The target was a WXG100 family protein, from a group associated with type VII secretion. Its site was a largely helical surface, and the binder was a nanobody, numbered here sequentially along the chain.

Target sequence: MSPIYNKLGESPVWHINIDQIQRTGISEELDDDLAQLCTDLGDLWSAQLSFTEKLNAFLDHPNDWSKISENLADIRAEVDHIRWHSTSIESPLDTMGQYAYSQLED

Starting nanobody: QVQLAETGGGLVQPGGARTLSCAASESISIFSIMGWYRQAPGKPRELVAEIDSNGRTNYGDSLKGRFTISRDNAANTVNLQMNNLAPEDTALYYCNAYRARSSGSDLYWGQGTQVTVSS

Predicted structure:
């Protein structure tokens, strides 16, 4: 299986929108920032879907302390995963946002 | 099916050092993030360190400066170097990995390796 997901996102919505943004002729100097933005947005999308799945698993086993412990460890890990991408996306969001704003005054 | 296997645990004297390794049954390039968690007796599992496919790292709050996570693509492992170990570092150490897919992220855990620092 290809890890293309991490660079372009595997969600159909993100893949289509990324291709359209790249076709607008954004400077090659911003290729790395756009790639980072797309990676973090796709990973956040995937992470929130997985968090929902882990929450459902936690709610399915309310009386089994072994399963509760395992499910809470999974939830902890998914929260850490979401925090990671939420933090890492700040710089590419700012950079691409400033670029997009600079295109408005022409 | 992805499997993660931890090695390198054992008994360590206070102030000592130890390296943990996590080997994966698939290329580690398929994971967006790999990392280490630990669980001490009577405590919840907590983040120790994590590393992404680009080499960016993140550490648990109390572990900064003593522990270092790294990737070894040639060996297909993710390693945790632990220095200046103390009794409070005694725990079961788990490797984990995330594989991002369009339907969500898959989360994998190893079975854990015990690190015991004698008091």
């Amino acid at each position: 299986m290809s890890p293309i997901y991490n660079k372009l996102g595997e969600s159909p919505v993100w893949h289509i929108n990324i291709d359209q943004i790249q076709r607008t002729g954004i400077s090659e100097e911003l290729d790395d920032d756009l790639a980072q933005l797309c990676t973090d947005l796709g990973d956040l999308w995937s992470a929130q879907l997985s968090f929902t799945e882990k929450l459902n698993a936690f709610l399915d086993h309310p009386n089994d302390w072994s399963k509760i412990s395992e499910n809470l460890a999974d939830i902890r890990a998914e929260v850490d995963h979401i925090r990671w991408h939420s933090t890492s996306i700040e710089s590419p969001l700012d950079t691409m946002g400033q670029y997009a704003y600079s295109q408005l005054e022409d | 099916q992805v499997q993660l296997a931890e090695t390198g645990g054992g008994l360590v004297q206070p102030g000592g050092a130890r390296t943990l390794s996590c080997a994966a049954s698939e290329s580690i390039s398929i994971f967006s993030i790999m990392g280490w968690y630990r669980q001490a007796p009577g405590k919840p599992r907590e983040l120790v360190a994590e590393i992404d496919s680009n080499g960016r790292t993140n550490y648990g709050d109390s572990l900064k400066g003593r522990f270092t996570i790294s990737r070894d693509n040639a060996a297909n492992t993710v390693n945790l170097q632990m220095n200046n170990l103390a009794p409070e570092d005694t725990a079961l150490y788990y490797c984990n990995a995330y594989r991002a897919r369009s339907s969500g992220s898959d989360l994998y855990w190893g079975q854990g390796t015990q690190v015991t620092v004698s008091s």

All structures and binding outcomes described here were computed, and none was measured.

At the start, binder I33 in CDR1 and E50, D52, R56 and N58 in CDR2 gathered around target W84. Framework Y37 and W109 hydrogen-bonded to target D80 and D74, respectively. In CDR3, Y98 and L107 rested against target A77, while the loop's backbone bonded to target S46 and S50. Each round was built on and compared with the template, the best design so far.

## Round 1

D52→I + G104→T ranked far lower than the starting template. Binder D52 had rested on target W84, and G104 had grazed target S46 and L49. The variant could not be placed reliably, so its contacts offered no explanation, and neither substitution could be singled out.

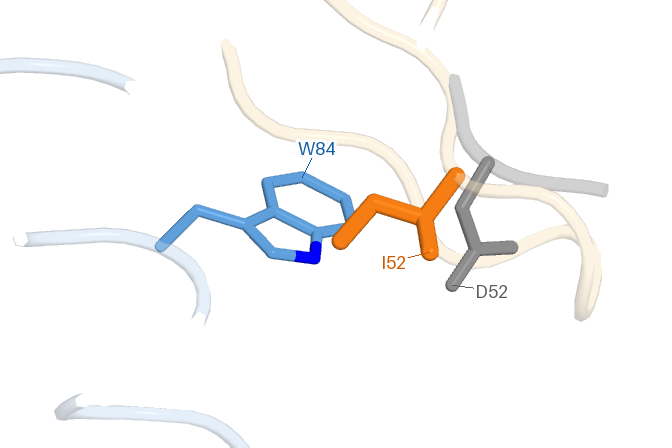
D52→I overlaid on the template's pose beside target W84, with the old side chain gray, the new one orange and target residues blue. Each close-up shows one of several predicted models, with close polar atoms joined by dashes; the text counts only contacts that most of the models share.

## Round 2

On its own, D52→E ranked far lower. Glutamate kept the charge beside target W84 and added just one methylene, yet no dependable pose emerged. This suggested that aspartate's short reach or its influence on CDR2 shape mattered beyond its charge.

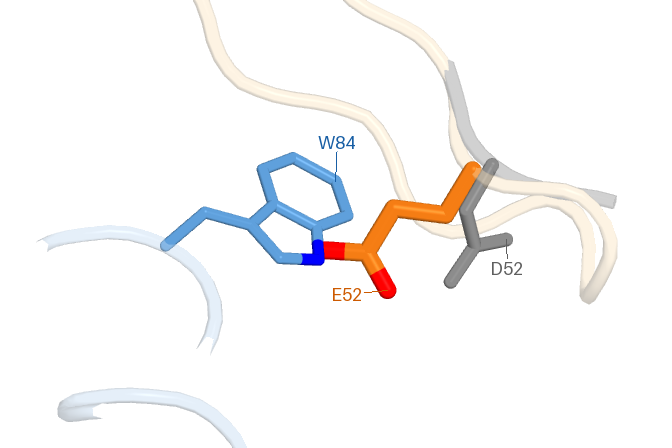
D52→E overlaid on the template's pose, next to target W84.

## Round 3

D52→E + R56→E ranked lower. Both original side chains had lain against target W84, and the pair made CDR2 more negative. The drop was smaller than with D52→E alone, but the uncertain placement left that difference unexplained.

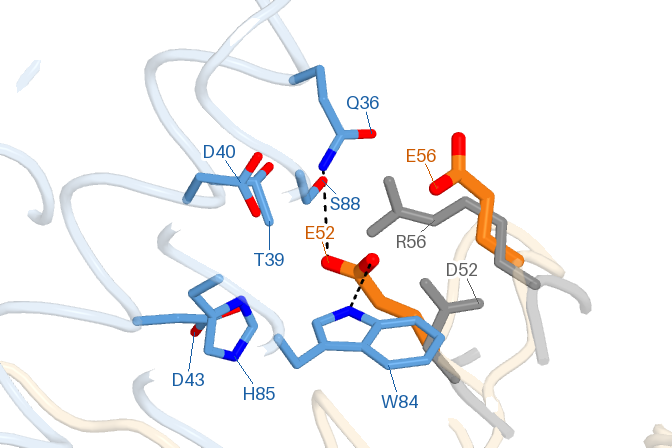
D52→E + R56→E, with target residues including D40, D43, W84 and S88.

## Round 4

A lower rank followed D52→I + R101→H. The template had D52 against target W84 and the backbone of R101 bonded to target S46, whereas the variant had no trustworthy pose. Losing aspartate again was a plausible cause, although the histidine's share was unknown.

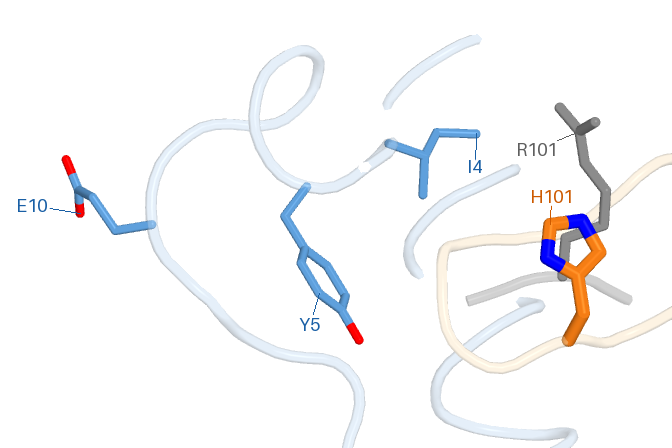
R101→H, with target I4, Y5 and E10.

## Round 5

With F31→Y + R56→E, the design ranked lower. Binder F31 had made no lasting target contact, while R56 had leaned on target W84. The variant's position was unresolved, so the added hydroxyl and the charge reversal both remained possible causes.

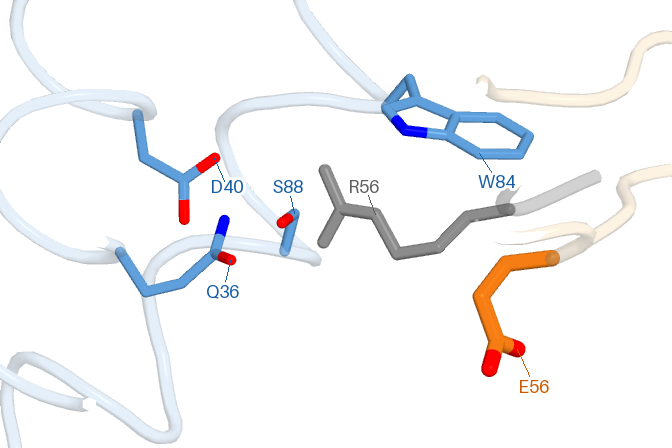
R56→E, with target Q36, D40, W84 and S88.

## Round 6

I33→L + E50→S ranked about level with the template. Leucine preserved the packing on target H81 and W84, but the short serine scarcely reached W84. New hydrogen bonds from binder S32 to target H81 and binder R56 to target S88 may have compensated.

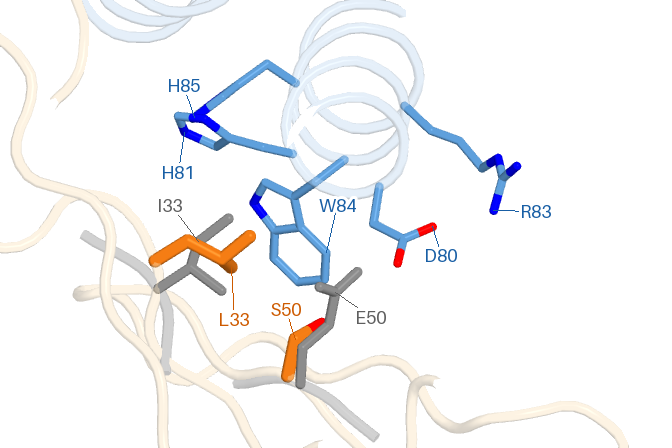
I33→L + E50→S, with target D80, H81, R83, W84 and H85.

## Round 7

R56→D left the rank essentially unchanged, and the starting design remained the template. Aspartate lay against target W84 as arginine had, suggesting that this contact required neither a long side chain nor a positive charge.

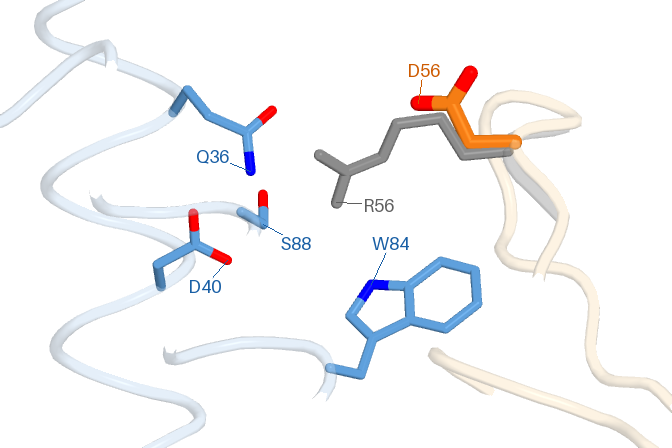
R56→D, with target Q36, D40, W84 and S88.

## Round 8

E50→M ranked higher and became the template. Glutamate at this CDR2 position had touched target W84; methionine packed against both W84 and D80, and binder R56 gained a hydrogen bond to target S88. A flexible, nonpolar chain probably suited the indole ring while removing a negative charge near target D80. Serine had also removed that charge in round 6, alongside another substitution, but offered little packing.

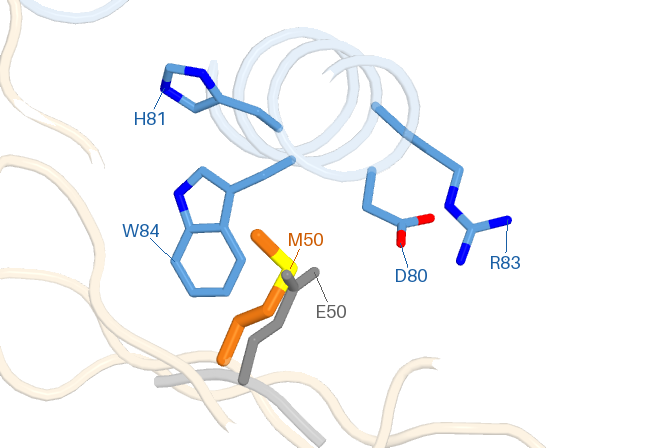
E50→M, with target D80, H81, R83 and W84.

## Round 9

L107→E ranked far lower than the new template. The CDR3 leucine had nestled against target K54, D74 and A77. Glutamate formed a salt bridge with target K54 but came close to the similarly charged E78. Binder Y98 lost its packing on target A77, and W109 its hydrogen bond to target D74. Repulsion and lost packing apparently outweighed the gains, which included bonds from binder R45 to target A73 and D74.

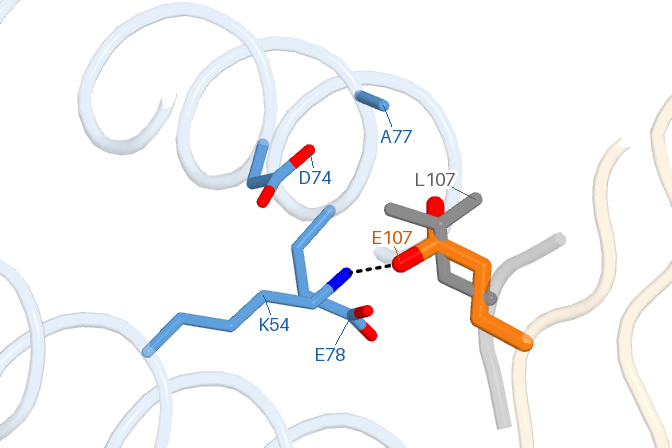
L107→E, with target K54, D74, A77 and E78.

## Round 10

The pair D52→N + L107→A ranked far lower. It neutralized the aspartate beside target W84 and shortened the leucine that had covered target K54, D74 and A77. No reliable pose resulted, and since both positions had already been sensitive, either could have been responsible.

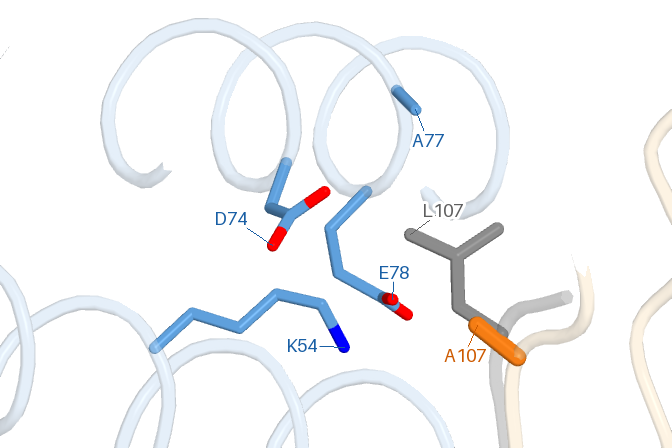
L107→A, with target K54, D74, A77 and E78.

## Round 11

S102→I + S105→F ranked higher, and both joined M50 in the template. Binder S105 had touched target S46 and shared a backbone hydrogen bond with it. Phenylalanine gave up that bond but spread across target D43, S46, A47 and H81, keeping the backbone bond to target S50. Binder S102 had touched target P12, whereas I102 found no steady partner.

The pose shifted: binder R101 exchanged its bond to target S46 for a salt bridge with target E53, and the backbone of binder G104 bonded to S46 instead. Binder I33 lost contact with target H81 and H85. The broad aromatic packing seemed the likeliest source of the gain, but neither substitution was tested alone.

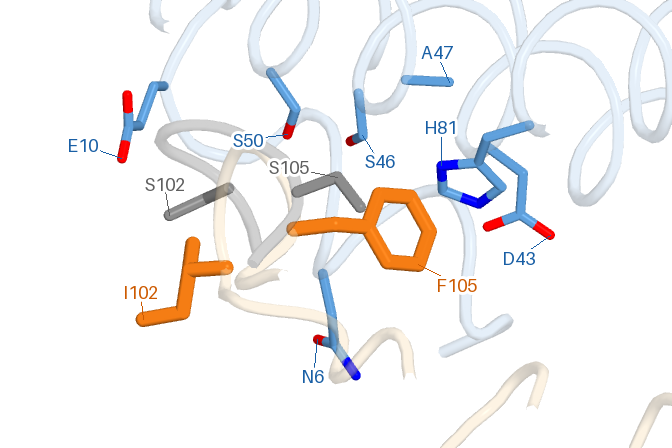
S102→I + S105→F, with target residues including D43, S46, A47, S50 and H81.

## Round 12

Y98→E + F105→Y ranked far lower. Binder Y98 had packed against target A77 and H81 and hydrogen-bonded to the A77 backbone. Glutamate retained only the H81 contact and brought negative charge near target E78. The pose moved, and Y105 held none of phenylalanine's contacts. Repulsion and a poorly accommodated hydroxyl were both plausible, and could not be separated.

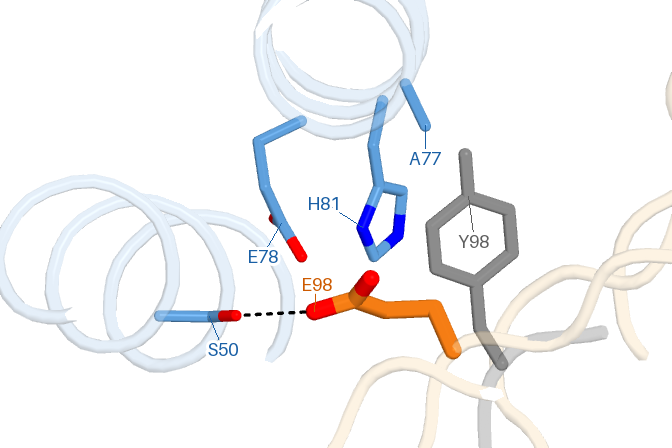
Y98→E, with target S50, A77, E78 and H81.

## Round 13

The rank held roughly steady with R56→S, which was not kept. Arginine had touched target W84 and S88, while serine reached only W84. As in round 7, the long side chain appeared dispensable.

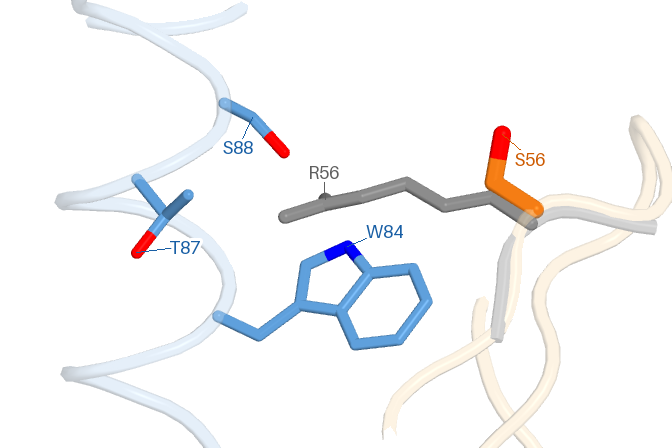
R56→S, with target W84, T87 and S88.

## Round 14

A100→S ranked about the same as the template. Neither residue at this CDR3 position made a persistent target contact, so the added hydroxyl presumably had little to act on.

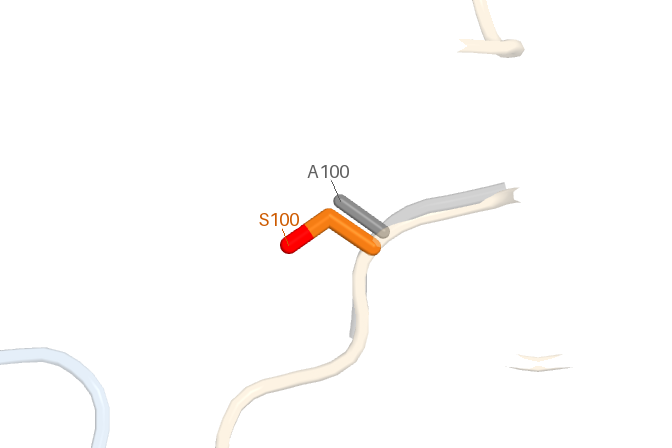
A100→S, with no target residue near enough to be drawn.

## Round 15

I33→A ranked lower. Isoleucine had pressed against target W84, but alanine only brushed it and H81. Binder R56 also left W84, and G104 lost its bond to target S46, although binder M50 and W109 gained contacts with target H81 and A73, respectively. Together with leucine's retained packing in round 6, this pointed to a need for nonpolar bulk.

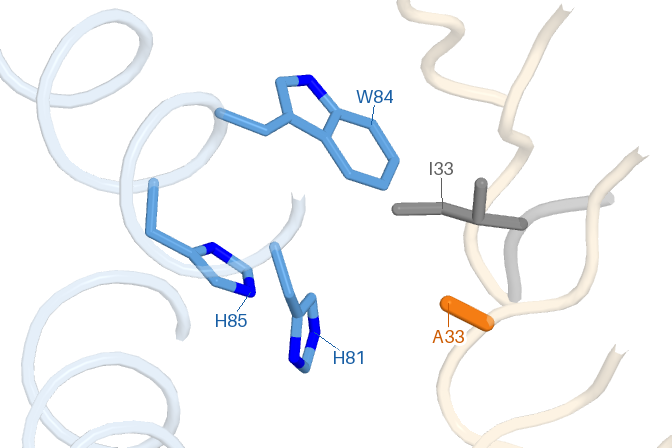
I33→A, with target H81, W84 and H85.

## Round 16

S103→K made no appreciable difference to the rank. The CDR3 serine had skimmed target E10, S46 and L49, and lysine only skimmed the latter two. Its charge found no salt bridge, consistent with a peripheral position.

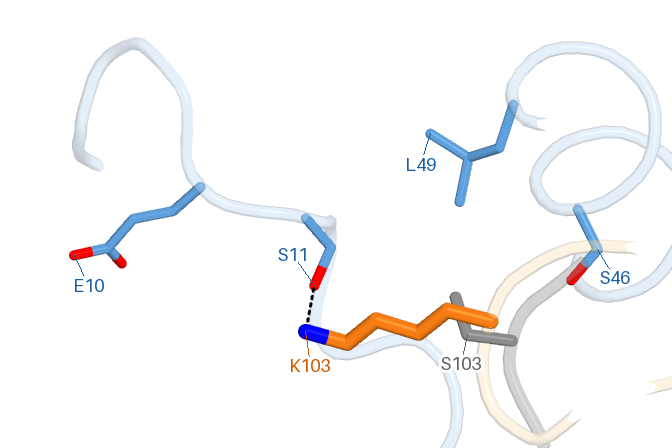
S103→K, with target E10, S11, S46 and L49.

## Round 17

R101→K ranked on a par with the template and was not adopted. Arginine's salt bridge with target E53 gave way to a glancing contact, and binder G104 lost its backbone bond to target S46. Neither interaction therefore seemed essential.

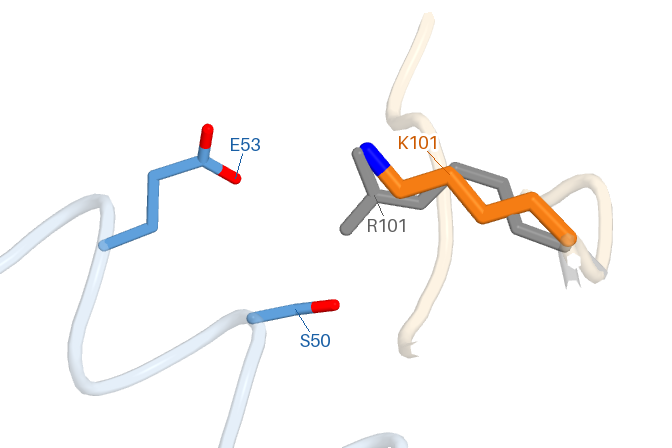
R101→K, with target S50 and E53.

## Round 18

With Y98→K + R101→Y, the design ranked far lower. In a shifted pose, K98 kept contact with target H81, formed a salt bridge with target E78 and bonded to target S46, but lost tyrosine's hold on A77. Binder Y101 had no lasting contact to replace the bridge to target E53.

Binder F105 also lost its packing on target A47 and its bond to target S50, while binder R56 gained a salt bridge with target D40. The new charge pairs apparently could not offset the disrupted CDR3 contacts, though neither substitution was isolated.

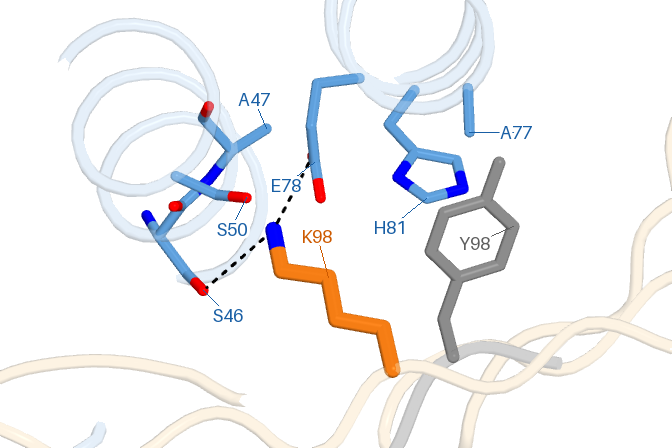
Y98→K, with target S46, A47, S50, A77, E78 and H81.

## The resulting design

The best design was the template from round 11, carrying E50→M + S102→I + S105→F. It ranked far higher than the start, and its interface was predicted with moderate confidence.

Final nanobody: QVQLAETGGGLVQPGGARTLSCAASESISIFSIMGWYRQAPGKPRELVAMIDSNGRTNYGDSLKGRFTISRDNAANTVNLQMNNLAPEDTALYYCNAYRARISGFDLYWGQGTQVTVSS

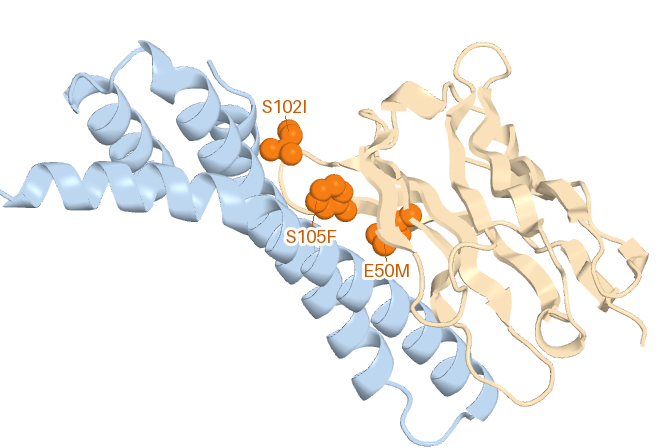
The whole final complex, with the target pale blue, the binder pale orange and side chains that differ from the start as orange spheres.

Around target W84, the predictions favored nonpolar bulk: methionine at binder position 50 and isoleucine, or possibly leucine, at 33. They also favored keeping binder D52, since every variant that replaced it ranked lower, although only glutamate was tested alone.

Around target A77, the favored arrangement was binder Y98 and L107, supported by framework Y37 and W109, which were never varied and hydrogen-bonded to target D80 and D74. Phenylalanine at binder position 105 extended the packing across target D43, S46, A47 and H81, though its benefit was seen only together with I102. Binder positions 56, 100, 101 and 103 tolerated the single substitutions tried, without gain.

The predictions argued against shrinking binder residue 33 to alanine, placing acidic side chains near target E78, and trading close packing for salt bridges. Despite the site's many charges, they favored covering it with well-fitted aliphatic and aromatic side chains.